User: Here are a bacterial STAS domain-containing protein and a nanobody designed against it.

Target: MKFTIDKHEKYVIIQPHVELLDGDSAPKIKLEFLLRNSGGQRNIVFDLSHVKDADSSGLRTGLLAHRLCKAAGGVFILACANQRIKNLISVCKLDGVLTVAPNTAEAEDLIFSKELEKDLRGATEEG

Starting binder: EVQLVESGGGLVQAGGSLRLFCAASGFTVSDYFMAWLRQAPGKRREWVADIFPSGRAYYADSVKDRFTISRDNAKNTVSLQMNSLKPEDTAIYFCARLDVVRGPGGGTRDVTEVYWGQGTQVTVSS

Folding the sequences together gives this model.
């Protein structure tokens, strides 16, 4: 299975080259999330532009990534999800858990905004 | 000289609404990232919402769907509409201008300077 990996200073964008997020693809994707988490990455954008469908195994892998990022003080964002994947998230009552952005640019914007508290640490010295 | 002056704070019942205003001078609000942050007693300053020069807005999870950041370019103000207020929203609210650059290659944004207002107190009673 192929991935496009785009590393940035404060986040990584991971784009799997698969059409199905299922029991076959999920273990390799899980390994990638674990490697990034162990390497200190707290913010992950999972770019679903190639993905056409997912099942419960695929969603459970997304939930794992969400937990890893949250424990590290960051965010996990699903970008470019198609309507089938959005519907699956809604049916599984995960709209309040999994963060979705329409594209990678908006995912990057959201990470910038959520990192503002940390970026403004020096501003605690009442300017 | 850059100045930011917040107003509109006060005491309100839980479930109520308030609208905060930030009057800016010395710069045009639509040219900059503008943000609202808040600080409860004994706690760290918490990001609440921001609005990008493009007009796109983002919100902390704790306030999403209840708060709306907006700006009025004719009056050079930024506002925060706060609905369905909870006691947990009690804090001093600060308006901020963020000077933001992109790093090499046009990628990562970085905040190089922050300008703060003096803050306005919001108290939400149960």

Where do they meet?

Advisor: The site is mainly a helical stretch of the target from E106 to R121, with loop residues H8, E9 and Y11 nearby. It combines acidic E106 and D109 with hydrophobic F112, L116 and L120. All structures and binding effects here are computed predictions, not measurements. Numbering is sequential along each chain, without an antibody scheme. Each trial is compared with the parent, the best design so far.

User: The first trial changes the binder's CDR3: L to I at position 98, R to P at 102 and R to P at 109. What happens?

Advisor: The set is predicted to be tolerated, with no gain, so the parent stays. Binder I98 only grazes target L116 and L120, where leucine sits snugly. Proline at 109 keeps contact with target F112 but loses the salt bridge to D109, while position 102 has no lasting contact either way. New contacts, including binder T108 against target Y11 and F112, may compensate.

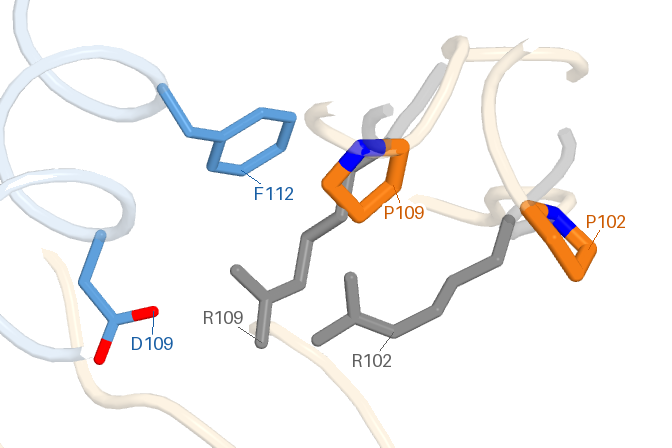
R to P at 109 and 102, with old side chains gray, new ones orange, and target D109 and F112 blue. Only one of the repeated predictions is pictured each time, with dashes for its possible hydrogen bonds; a bond that most other predictions lack is treated as absent in the text.

User: What about F to R at position 52?

Advisor: It is predicted to destabilize the complex severely and is dropped. The parent's F52, in CDR2, rests against target D109 and F112. The variant cannot be placed reliably, so its contacts offer no explanation.

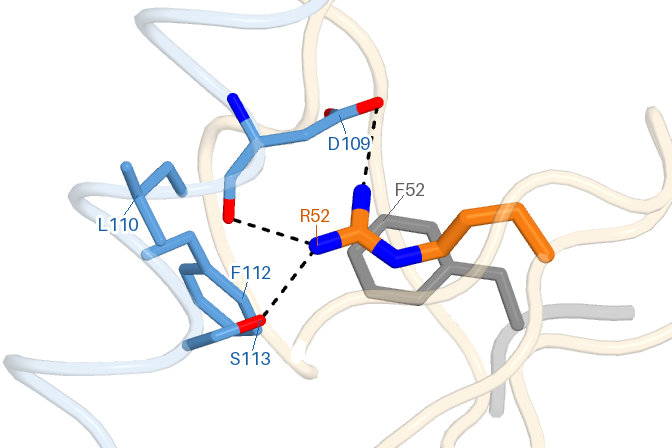
F to R at 52, with target D109, L110, F112 and S113.

User: And T to S at position 108, D to R at 110 and V to L at 111?

Advisor: Predicted affinity increases, and this becomes the parent. Binder S108 hydrogen bonds to target H8 and lies against Y11, whereas threonine only brushes H8 and E9. Binder L111 reaches target L120 instead of F112. Position 110 gains a faint contact with target E9, and its positive charge may suit this acidic site. No single replacement can take the credit.

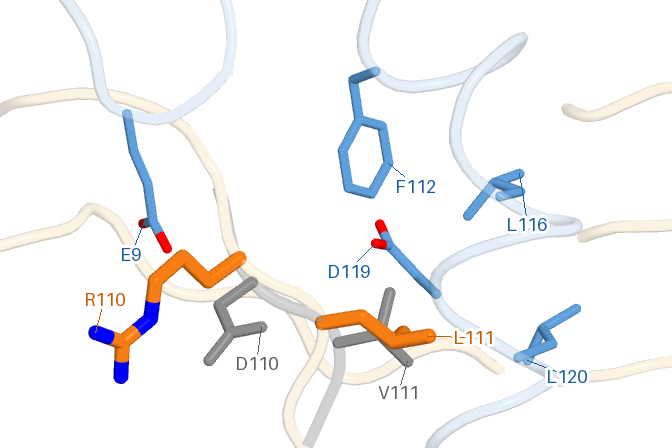
V to L at 111 and D to R at 110, with target E9, F112 and L120.

User: How does L to F at position 98 fare?

Advisor: It is predicted to impair binding greatly, so leucine stays. Binder L98 rests on target L116. No reliable arrangement emerges with phenylalanine, whose ring may be too bulky here.

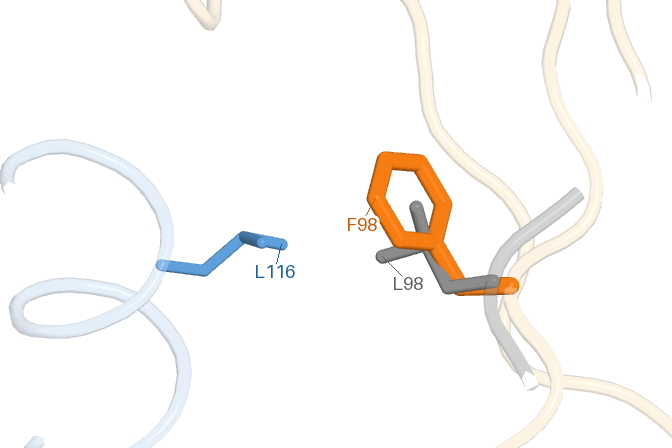
L to F at 98, with target L116.

User: G to N at position 107?

Advisor: Predicted affinity is essentially unchanged, and the parent stays. Asparagine makes fuller contact with target H8 than glycine does, but binder R56 loses a salt bridge to target D109, perhaps offsetting that.

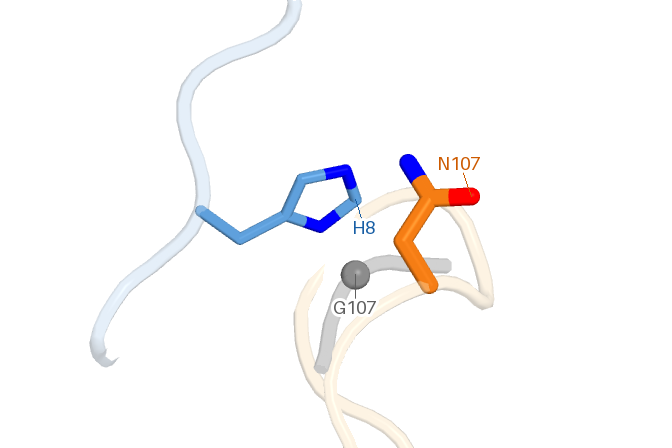
G to N at 107, with target H8.

User: What of R to H at position 56 with S to V at 108?

Advisor: The pair is inferior by the score and is discarded. Binder H56 hydrogen bonds to target E106 but lacks arginine's salt bridges to E106 and D109. Binder V108 leaves target H8 and Y11 for F112 and a backbone hydrogen bond to D109. Binder R109 also loses its hold on target D109 and F112. Reduced charge pairing is a plausible cost.

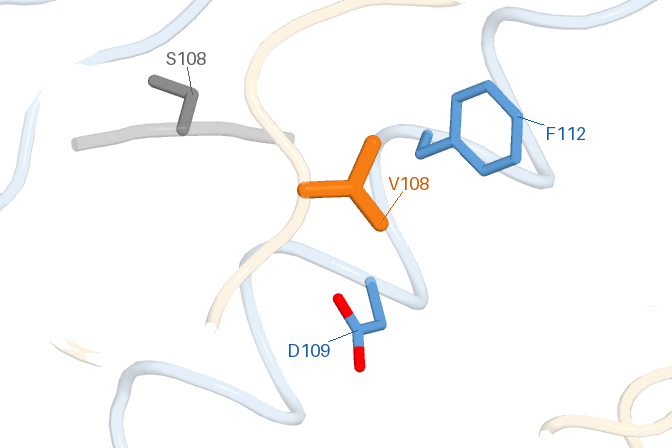
S to V at 108, with the old binder overlaid on the new pose, beside target D109 and F112.

User: And F to M at position 33 with S to D at 108?

Advisor: Together they are predicted to stabilize the complex, and both are carried forward. Methionine, in CDR1, preserves the contact with target F112. Binder D108 keeps the hydrogen bond to target H8, nestles against it and adds another to the backbone of E9. That may outweigh the nearby negative charge of E9, although the two replacements are not separated.

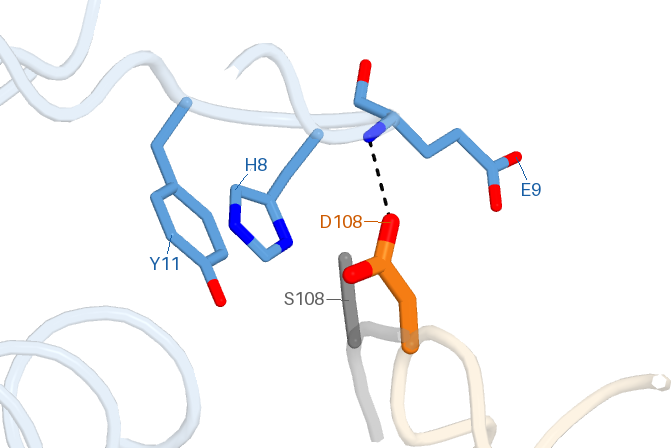
S to D at 108, with target H8, E9 and Y11.

User: What does L to W at position 98 do?

Advisor: It is predicted to be highly damaging and is not kept. Tryptophan touches target L120 as well as L116, but binder L111 loses L120 and binder W47 loses L116. As with phenylalanine, a large ring may crowd its neighbors.

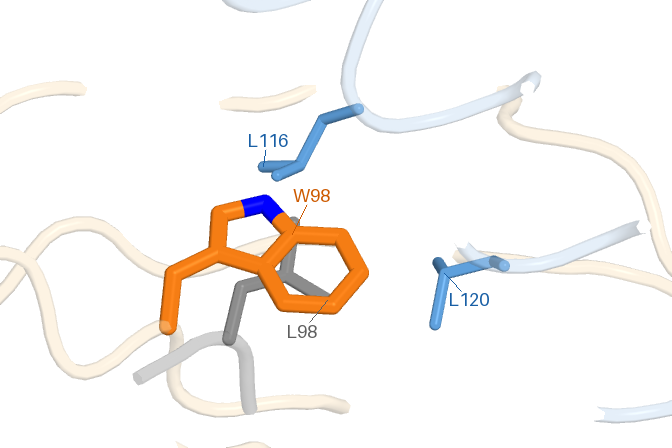
L to W at 98, with target L116 and L120.

User: T to F at position 112 of the binder?

Advisor: Predicted affinity decreases sharply, so the parent stands. Threonine has no stable target contact, and the ring only skims target F112, E115, L116 and D119. The binder shifts, and its W47 loses contact with target K114 and a backbone hydrogen bond to E117.

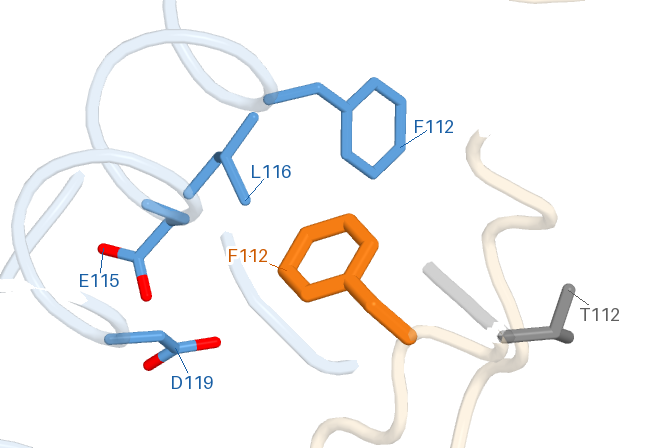
T to F at binder 112, with target F112, E115, L116 and D119.

User: How about F to T at position 52 with D to L at 108?

Advisor: This trial is far inferior by the score and is set aside. Threonine loses the ring's contacts with target D109 and F112. Leucine exchanges the hydrogen bonds to target H8 and E9 for contacts with K10, Y11, I111 and F112, including a backbone hydrogen bond to Y11. Either replacement could be responsible.

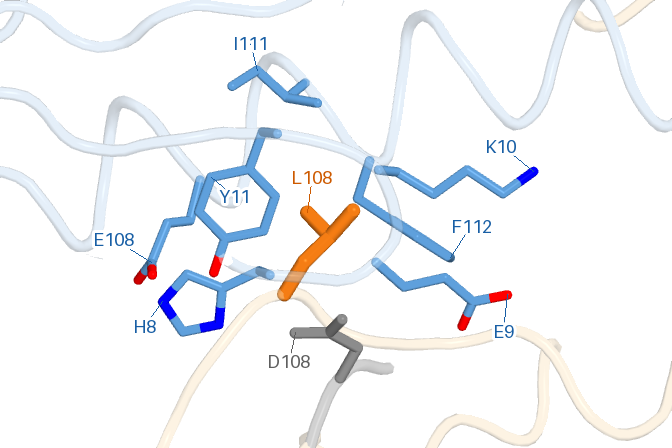
D to L at 108, with target H8, E9, K10, Y11, I111 and F112.

User: And F to E at position 52 with Y to I at 59?

Advisor: They are predicted to impair binding severely, and neither is kept. Glutamate gives up the ring's packing and brings a negative charge beside target D109, suggesting repulsion. Binder position 59 has no steady target contact either way, though an indirect effect is possible.

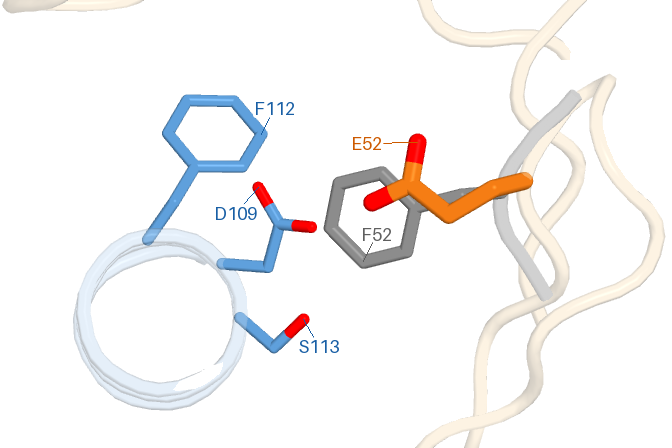
F to E at 52, with target D109, F112 and S113.

User: What about D to K at position 108?

Advisor: Predicted affinity decreases, so aspartate stays. Lysine still lies against target H8 but loses the hydrogen bonds to H8 and the E9 backbone. Those bonds seem to matter more than complementing the charge of E9.

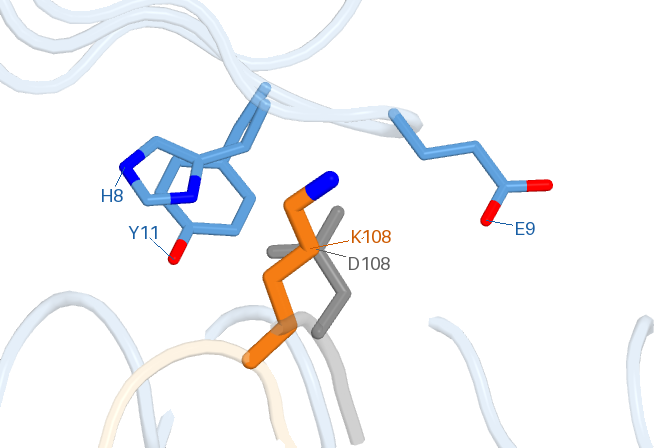
D to K at 108, with target H8, E9 and Y11.

User: L to Q at position 111?

Advisor: This is predicted to destabilize the complex and is dropped. Glutamine contacts target L116 instead of L120, and binder W47 loses target K114. A polar amide probably suits this hydrophobic patch less well.

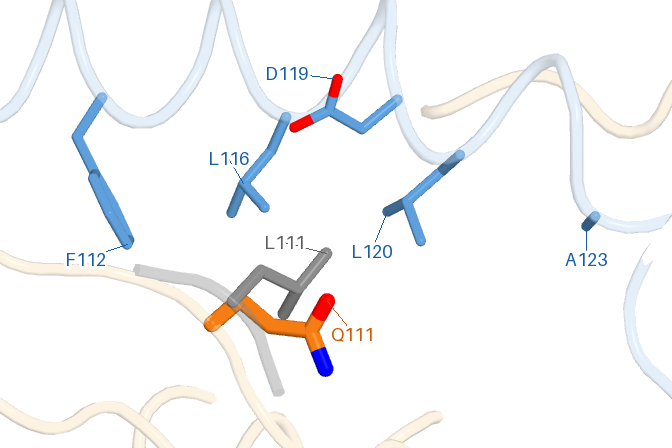
L to Q at 111, with target F112, L116 and L120.

User: How does T to P at binder position 112 fare?

Advisor: It is predicted to be very damaging, and threonine stays. Proline gains contact with target F112, but the binder moves: its M33 loses target F112, and its W47 trades target S113 for L110. Since phenylalanine also shifts the pose, threonine may help shape CDR3.

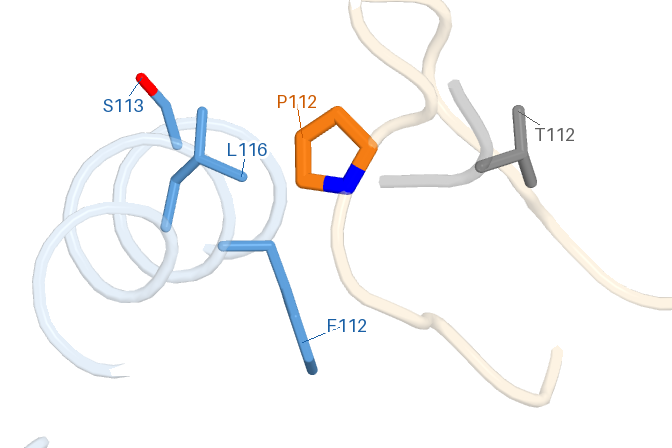
T to P at binder 112, with the old binder overlaid on the new pose, beside target F112, S113 and L116.

User: What of D to R at position 50, V to T at 100 and L to I at 111?

Advisor: Predicted affinity decreases steeply, leaving the parent in place. There, binder D50 hydrogen bonds to target S113, while V100 and L111 meet target F112 and L120, respectively. The variant has no trustworthy placement, so the cause cannot be assigned.

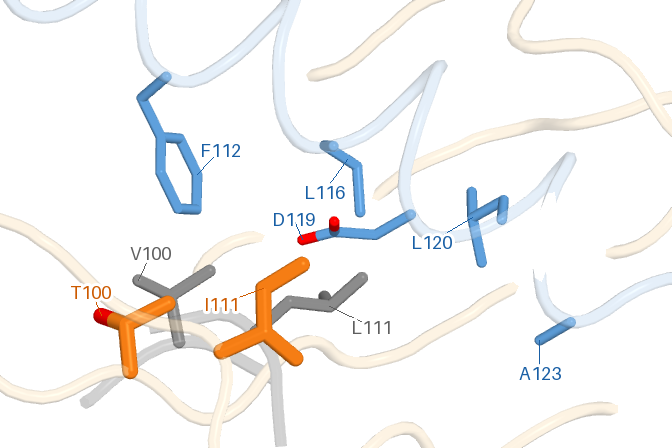
L to I at 111 and V to T at 100, with target F112, L116 and L120.

User: And L to F at position 111?

Advisor: It is predicted to be tolerated without benefit, so leucine stays. The ring keeps target L120 and adds L116 and D119. This position seems to accept hydrophobic bulk without needing it.

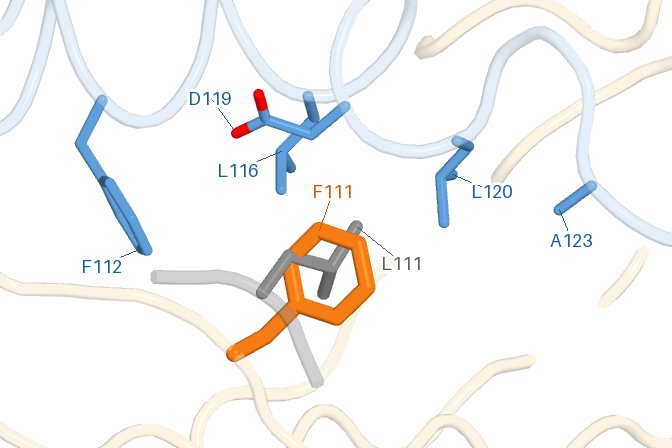
L to F at 111, with target L116, D119 and L120.

User: What does F to R at position 52 do in this parent?

Advisor: It is predicted to improve binding and is kept. Arginine gives up target F112 but forms a salt bridge with D109 and hydrogen bonds to that residue's backbone and to S113. The same replacement is predicted to be severely damaging in the starting binder, so the intervening replacements at 33, 108, 110 and 111 may support a pose that arginine can exploit.

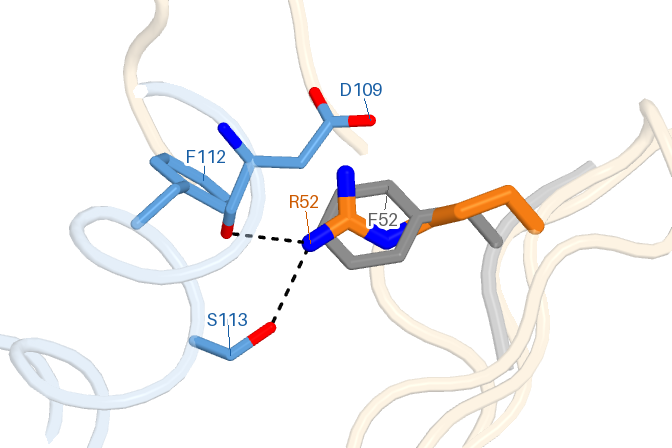
F to R at 52, with target D109, F112 and S113.

User: Which design is best overall?

Advisor: The one carrying M33, R52, D108, R110 and L111. It is far superior to the start by the score, and its interface is predicted with confidence.

Final binder: EVQLVESGGGLVQAGGSLRLFCAASGFTVSDYMMAWLRQAPGKRREWVADIRPSGRAYYADSVKDRFTISRDNAKNTVSLQMNSLKPEDTAIYFCARLDVVRGPGGGDRRLTEVYWGQGTQVTVSS

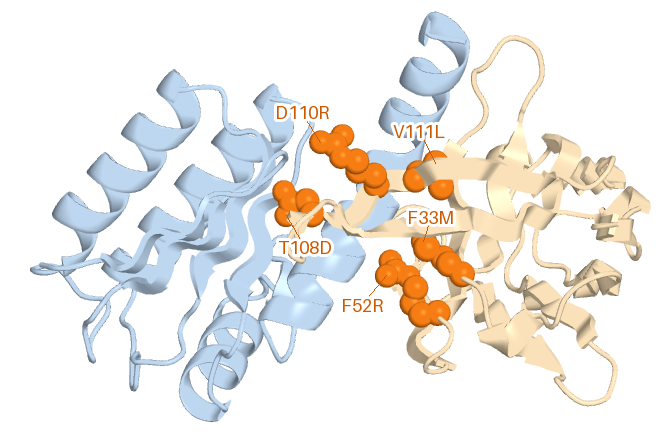
The final complex, with the target pale blue, the binder pale orange and side chains that differ from the start as orange spheres.

User: What does this target want from a binder?

Advisor: The predictions favor positive charges facing target E106 and D109, supplied by binder R56, R109 and, in a suitable background, R52. They favor hydrophobic cover along the helix: binder M33 and V100 on target F112, a medium aliphatic residue at 98 on target L116, and leucine or phenylalanine at 111 on target L120. At the target's H8 and E9 loop, a short hydrogen-bonding side chain such as binder D108 fares best.

The modelled interface also retains binder W47 against the helix, D50 bonded to target S113, Y58 on target D109 and L110, and D61 paired with target K114. The predictions argue against aromatic rings at binder 98, lysine at 108, glutamine at 111, and phenylalanine or proline at 112, and less certainly against threonine or glutamate at 52.